Interviewer: How does an antibody cover a surface that mixes an exposed tryptophan, a nonpolar patch and charged side chains that prefer water? The target is UPF0235 protein D5R95_06105 from Methanosalsum natronophilum.

Target sequence: MELEEAIKDIDDGILLKLEIIPGSKENHVPYAYNSWRKTIKVKITEEPKCGKANLQLIDVLASFFGVKQNKIEIIKGLKNHRKTIKIKDISYNSVIKKLIDAL

Starting antibody Fv: VH: QVQLQQSGPEDVKPGASVKISCKASGYSFEKFHPSINWVKQSPGKGLEWLAHISALHHKDYNPSLKSRATLTVDKSSSTVYLELRSLTSEDSSVYYCARLGVTKGGKYYTYWGQGTTVTVSS VL: DIVMTQTPSSLPVSLGDQASISCRSSQSLLDDEGETYLEWYLQKPGQSPKLLIYKASNRASGVPDRFSGSGSGTDFTLKISRVEAEDLGIYYCFQVFEDDLTFGAGTKLELK

Computed backbone of the complex, before any changes:
């Protein structure tokens, strides 16, 4: 499945490749998919200033996946619209189900 | 093997509409559909990107279409449609659907439909 | 939009010749992870485009090793070390860095 290439199963959780569209009218998870970068596009309302966008992103993802915020870490791309996110204590199948259900 | 099969040639008059289909064989849309791009190739000219529907159903259109295009998906038949309205002679072209940027088993693939010729003549 | 400038527009060759095709982008296609989002396609007469090269330099499956791609940033080259009859057709460079894809105008590889 094409979308699954943005999601990697690891020993203690999953890695998720995201591409952030900041300063949007509304939060939208998931919004779209880029086939070449294998990224799930996510809209957030905060502008990319002073780390506020990253804090909002973690909050939006925690709410969407039903996990505590401390289970989510931006492991790559902290200052970049392209990010790799680690989410602990969630299964690959649960992530897939959440994404399917949001369509 | 995944294949994209497009609908047959269209001969139409100016001002008409056409609806081109792109059916994916060997792939079910029931859970996710693949990302599909549409590309136009005019006679003697190069390629022009027209539209994209992502695996998450987001649709993007080239502004050159001037809102004359609509993408739709039929999950039950694993088919994507491109509708073009208010056709002129400048729309006479071959239209391709394509799955681009596909990685499978560490290898990189693209899948192109065979093309649909649209001829707009008075 | 990223403008792709492809040269030459026509490249007459004899079989066995080396061929070189240039593609230049108006913006860098290199991302911050070191990947370059340029692809090369061949369209043979009566066929749809076929992928030759992805990420500027990687041959797609089944592509003969006489094809090589090079370049980074804004300047890219496709080389064919020994042209065969099956290589004739139109070559396109694609930028896939942005969602709004853009393409070179094409290079027709044809016999003298």

Designer: It must bury the nonpolar groups while finding partners for the charges. All structures and binding changes here are computed, not measured. Numbering is sequential along each chain. Antibody residues are marked heavy or light, and unmarked residues are the target's.

Interviewer: The first round is heavy Glu30→Lys/Tyr108→Phe. What do those residues touch?

Designer: Heavy Glu30, in CDR-H1, has no steady contact, while heavy Tyr108, in CDR-H3, packs against and hydrogen-bonds to Trp36. The calculation favors the pair, which becomes the reference, our running best. Heavy Lys30 stays unengaged and heavy Phe108 keeps the packing. The hydroxyl seems dispensable, though neither substitution can be credited alone.

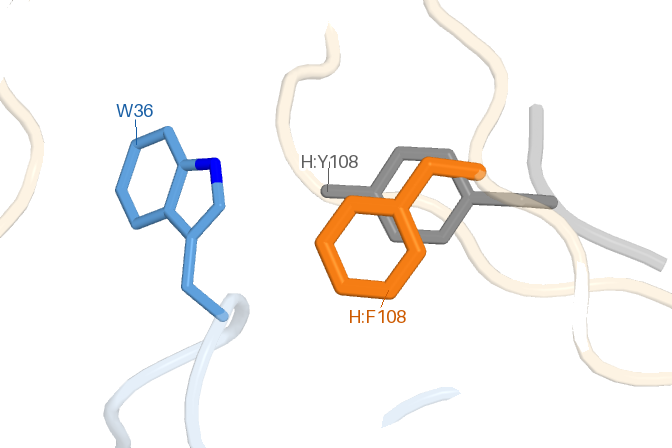
Heavy Tyr108→Phe beside Trp36, with the old side chain gray, the new one orange and target residues blue. Each close-up shows one of several predicted models, with close polar atoms joined by dashes; the discussion ignores those that don't recur across predictions.

Interviewer: And heavy Arg99→Met with light Phe97→Tyr?

Designer: Heavy Arg99 grazes Met1 and Glu2, and the backbone of light Phe97, in CDR-L3, hydrogen-bonds to Arg37. This round is strongly disfavored, so the reference stands. No reliable pose emerges. Losing a positive charge near Glu2 may matter, but so may the added hydroxyl.

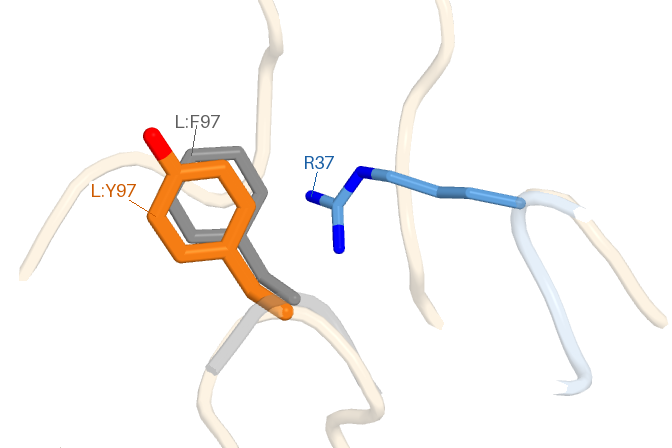
Light Phe97→Tyr near Arg37, overlaid on the earlier pose.

Interviewer: What about heavy Gly101→Ser with light Val96→Phe?

Designer: The heavy Gly101 backbone bonds to Lys38, and light Val96 rests against Trp36. Binding is predicted to weaken sharply, and the placement becomes uncertain. Both substitutions add bulk, which might crowd this target loop.

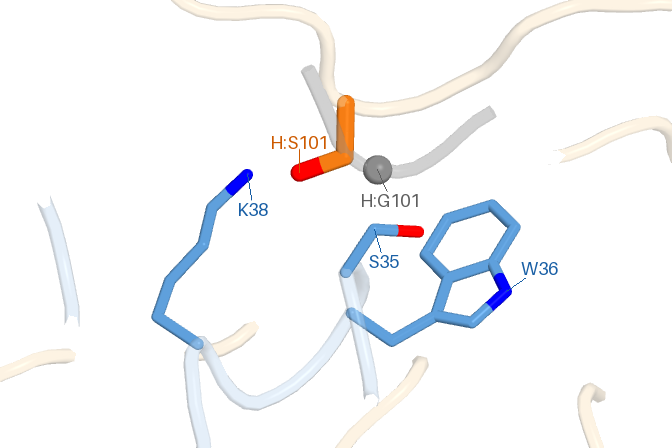
Heavy Gly101→Ser with target Ser35, Trp36 and Lys38.

Interviewer: Light Tyr37→Glu?

Designer: That CDR-L1 ring lies against Trp36 and Arg37. The calculation strongly disfavors replacing it and finds no convincing pose. Glutamate could pair with arginine, but presumably cannot replace a broad aromatic face beside tryptophan.

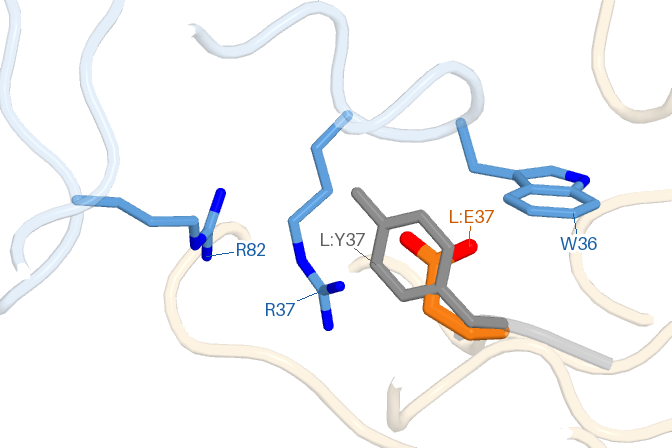
Light Tyr37→Glu, overlaid on the earlier pose, with Trp36, Arg37 and Arg82.

Interviewer: Next is heavy Thr103→Leu with light Asp99→Glu.

Designer: Heavy Thr103 hydrogen-bonds to Lys38, and light Asp99 forms a salt bridge with Lys41. Predicted binding is much weaker, with no dependable pose. Leucine lacks the hydroxyl and glutamate pushes the charge farther out, so either could upset a lysine pairing.

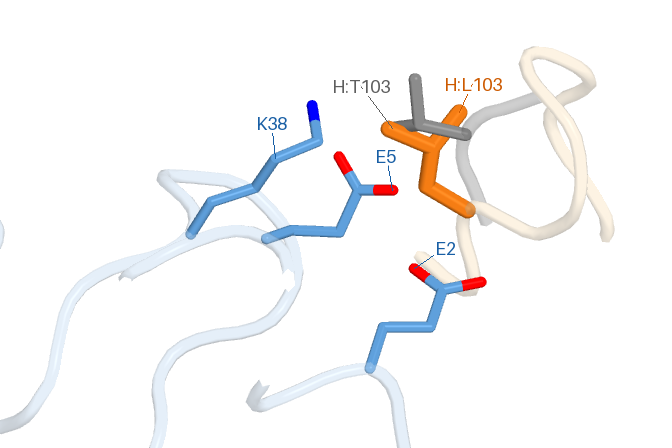
Heavy Thr103→Leu with Glu2, Glu5 and Lys38.

Interviewer: How does light Glu33→Tyr fare?

Designer: Light Glu33, in CDR-L1, only brushes Lys76 and Arg82. The substitution is heavily disfavored by the calculation, and the pose is unresolved. Such faint contacts explain little, though a bulky neutral ring may suit this basic patch poorly.

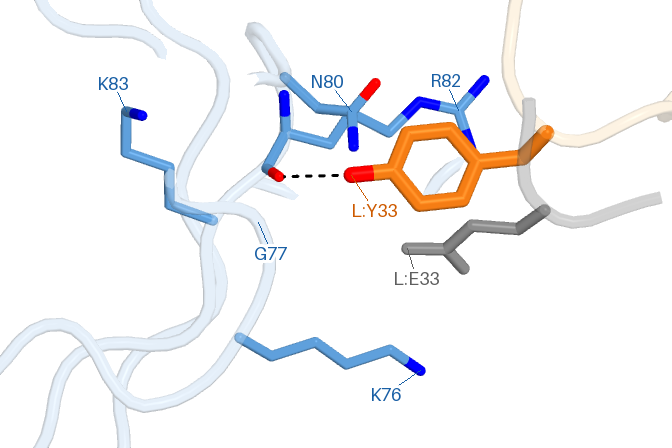
Light Glu33→Tyr near Lys76, Asn80 and Arg82.

Interviewer: And heavy Ser54→Asp?

Designer: This CDR-H2 serine scarcely reaches Ala32 and Tyr33 on a target strand. Aspartate is predicted to strengthen binding and joins the reference. It packs against both and hydrogen-bonds to the Tyr33 backbone. That extra reach probably outweighs losses elsewhere, including the bond from heavy His58 to Tyr31.

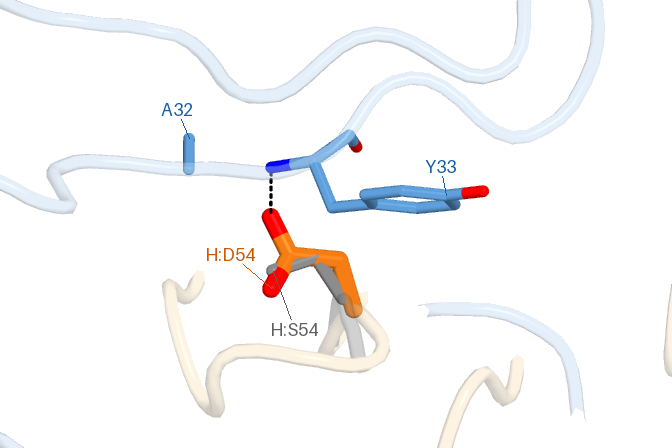
Heavy Ser54→Asp beside Ala32 and Tyr33.

Interviewer: What happens with heavy Leu100→Trp/Gly101→Leu?

Designer: Heavy Leu100 leans on Trp36, next to the glycine that bonds to Lys38. The calculation disfavors this pair by a wide margin. Heavy Trp100 still contacts Trp36, but heavy Leu101 loses the bond. The loop may need glycine's flexibility, although neither round tests that position alone.

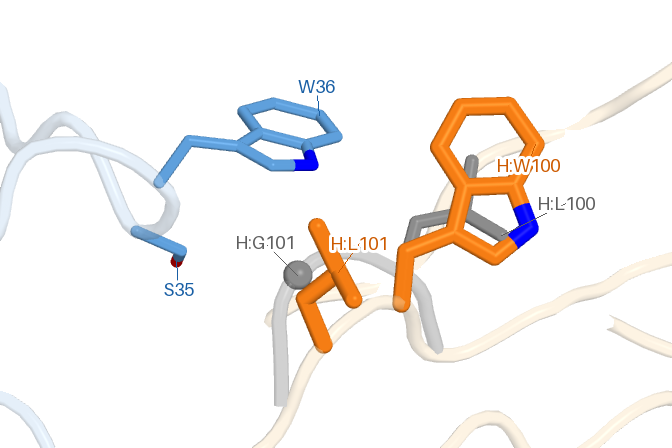
Heavy Leu100→Trp/Gly101→Leu with target Ser35 and Trp36.

Interviewer: Light Val96→Lys?

Designer: The valine sits against Trp36. Lysine is predicted to weaken binding greatly. It keeps that contact and adds a backbone hydrogen bond, but heavy Phe108 and light Glu39 both lose Trp36, and heavy Thr103 loses Lys38. A long, charged side chain apparently disturbs the pocket around the tryptophan.

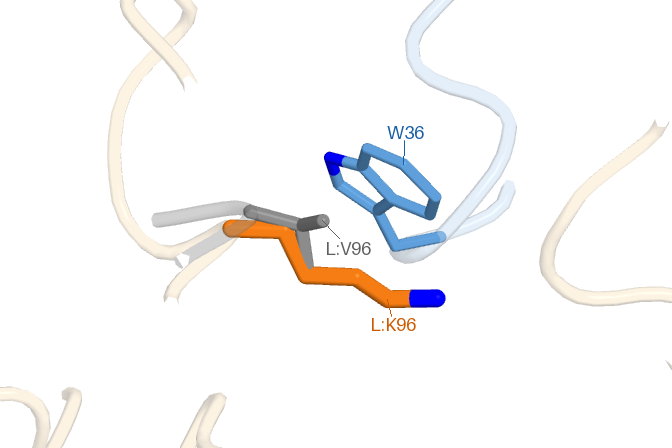
Light Val96→Lys beside Trp36.

Interviewer: Then heavy Pro34→Leu with light Glu33→Asp?

Designer: Heavy Pro34, in CDR-H1, has no stable contact, while light Glu33 now packs and pairs with Arg82. The calculation favors the round, and both substitutions enter the reference. Heavy Leu34 just reaches Glu2, and light Asp33 disengages. However, the heavy Ser35 backbone regains a bond to Glu2, and light Asp31 and light Asp32 gain salt bridges with Arg37 and Arg82, respectively. The benefit may come through these neighbors, though I cannot divide it between the substitutions.

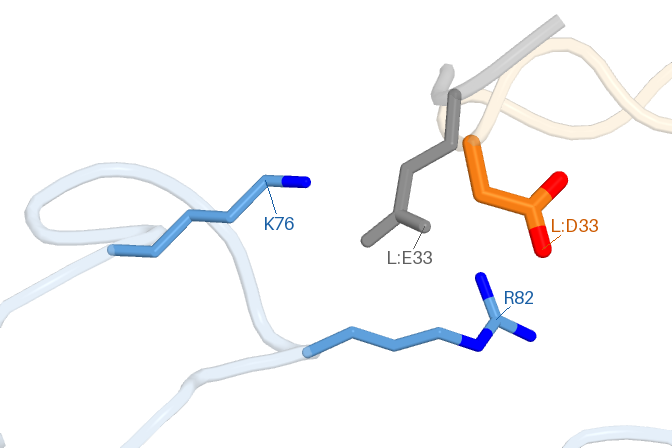
Light Glu33→Asp with Lys76 and Arg82.

Interviewer: What does heavy Asp54→Glu do?

Designer: The aspartate touches Ala32 and Tyr33 and bonds to the latter's backbone. Lengthening it is strongly disfavored by the calculation. Glutamate keeps those contacts, but the pose shifts, heavy Ser35 loses Glu2 and heavy His33 leaves Ile100. The extra methylene seems to preserve the local bond at the expense of the wider fit.

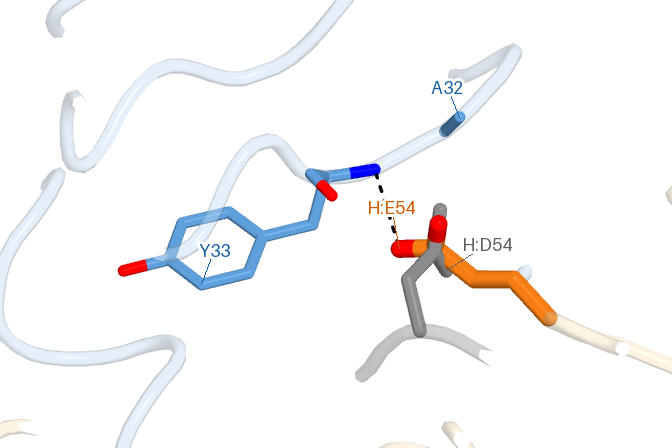
Heavy Asp54→Glu beside Ala32 and Tyr33.

Interviewer: Heavy Phe108→Leu?

Designer: The ring packs against Trp36. With leucine, predicted binding weakens and the contact becomes marginal. Tyrosine and phenylalanine both maintain it, suggesting that this position needs a ring's reach and flat face.

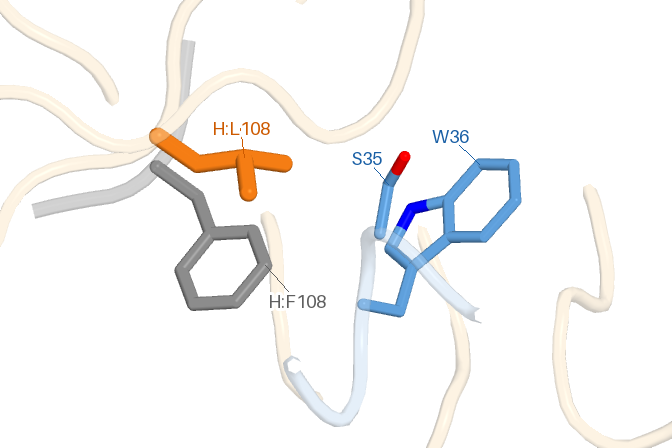
Heavy Phe108→Leu with target Ser35 and Trp36.

Interviewer: And heavy His33→Lys/Ser35→Val?

Designer: Heavy His33 covers Met1 and Ile100, while heavy Ser35 hydrogen-bonds to Glu2 and target Ser35. The calculation disfavors the combination. Heavy Lys33 lies against Leu103 instead, and heavy Val35 only skims the serine's partners. The missing hydroxyl is a plausible cause, as is the altered packing.

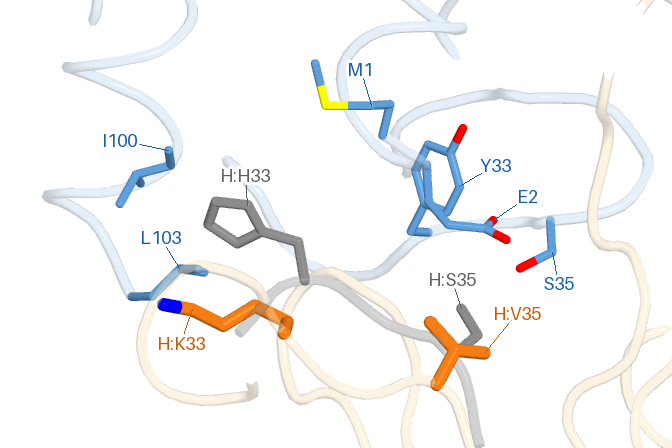
Heavy His33→Lys/Ser35→Val with target Met1, Glu2, Ser35, Ile100 and Leu103.

Interviewer: What about heavy Leu56→Lys/Thr103→Ile?

Designer: Heavy Leu56, in CDR-H2, nestles among Leu3, Pro30, Ala32, Tyr33, Ile40 and Leu103, and heavy Thr103 bonds to Lys38. A large loss of binding is predicted. The pose moves and heavy Lys56 finds no steady partner, while heavy Ile103 touches Glu5 and Lys38 without the hydrogen bond. Burying a charge in that nonpolar patch is probably costly, though both substitutions may contribute.

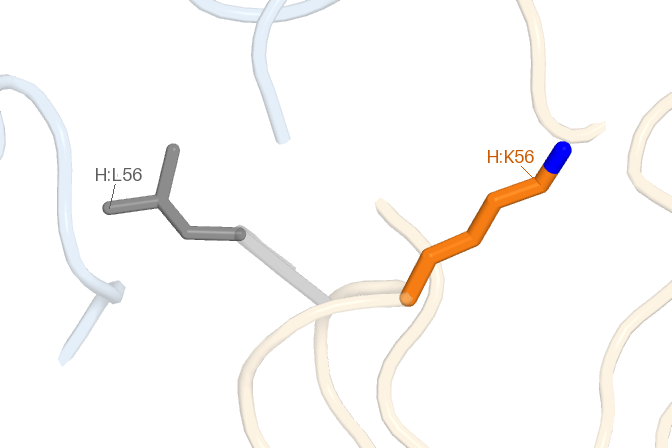
Heavy Leu56→Lys, with the old binder overlaid on the new pose and no target residue close enough to draw.

Interviewer: Heavy Asp54→Trp/Leu56→Phe?

Designer: These hold the Tyr33 backbone and that same nonpolar patch. The pair is strongly disfavored by the calculation. In a shifted pose, heavy Trp54 packs along Ala32, Tyr33 and Asn34 without the hydrogen bond, and heavy Phe56 loses the patch. The two rings may be too bulky together.

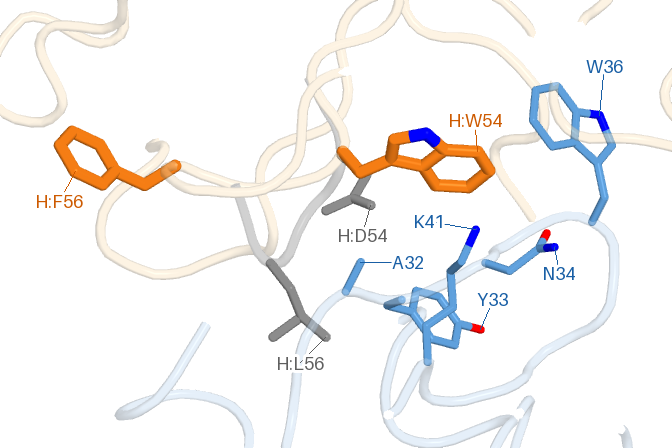
Heavy Asp54→Trp/Leu56→Phe near Ala32, Tyr33 and Asn34, with the old binder overlaid on the new pose.

Interviewer: And light Asp31→Thr/Phe97→Val?

Designer: Light Asp31 forms salt bridges with Arg37 and Arg82, and the light Phe97 backbone bonds to Arg37. Binding is predicted to weaken, leaving the reference unchanged. Light Thr31 packs and hydrogen-bonds with Arg37, but light Val97 loses contact. Light Asp33 picks up Arg37, yet light Asp32 loses Asn80 and light Glu98 approaches the like-charged Glu19. The new bonds apparently fail to compensate.

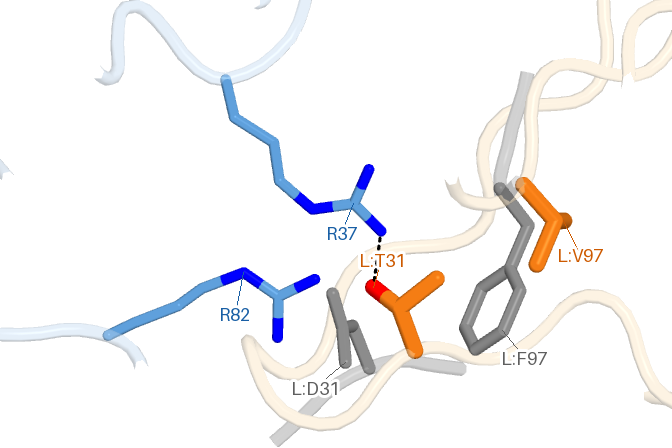
Light Asp31→Thr/Phe97→Val with Arg37 and Arg82.

Interviewer: Which design comes out best overall?

Designer: The one carrying heavy Glu30→Lys/Pro34→Leu/Ser54→Asp/Tyr108→Phe and light Glu33→Asp. The calculation favors it strongly over the start and models its interface with confidence.

Final sequence: VH: QVQLQQSGPEDVKPGASVKISCKASGYSFKKFHLSINWVKQSPGKGLEWLAHIDALHHKDYNPSLKSRATLTVDKSSSTVYLELRSLTSEDSSVYYCARLGVTKGGKFYTYWGQGTTVTVSS VL: DIVMTQTPSSLPVSLGDQASISCRSSQSLLDDDGETYLEWYLQKPGQSPKLLIYKASNRASGVPDRFSGSGSGTDFTLKISRVEAEDLGIYYCFQVFEDDLTFGAGTKLELK

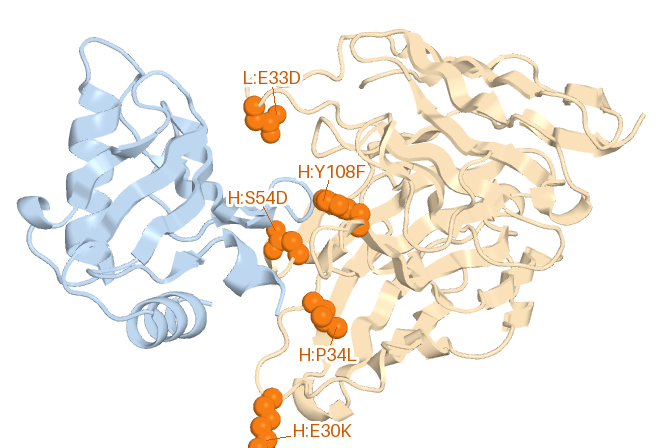
The final complex, with the target pale blue, the binder pale orange and side chains that differ from the start as orange spheres.

Interviewer: So what does this target want from a binder?

Designer: The predictions favor enclosing Trp36 with rings at heavy 108 and light 37, aliphatic side chains at heavy 100, light 96 and light 101, and a hydrogen bond from light Glu39. They favor leucine at heavy 56 for the nonpolar patch, and aspartate at heavy 54 for the Tyr33 backbone.

Around these, the preferred model pairs aspartates at light 31, 32 and 99 with Arg37, Arg82 and Lys41. It meets Glu2 with heavy Ser35 and heavy Arg99, and Lys38 with heavy Gly101 and heavy Thr103, although several of these are tested only in pairs. The calculations argue against charges at the nonpolar contacts, extra bulk in the snug loops, and any local bond that costs the surrounding fit.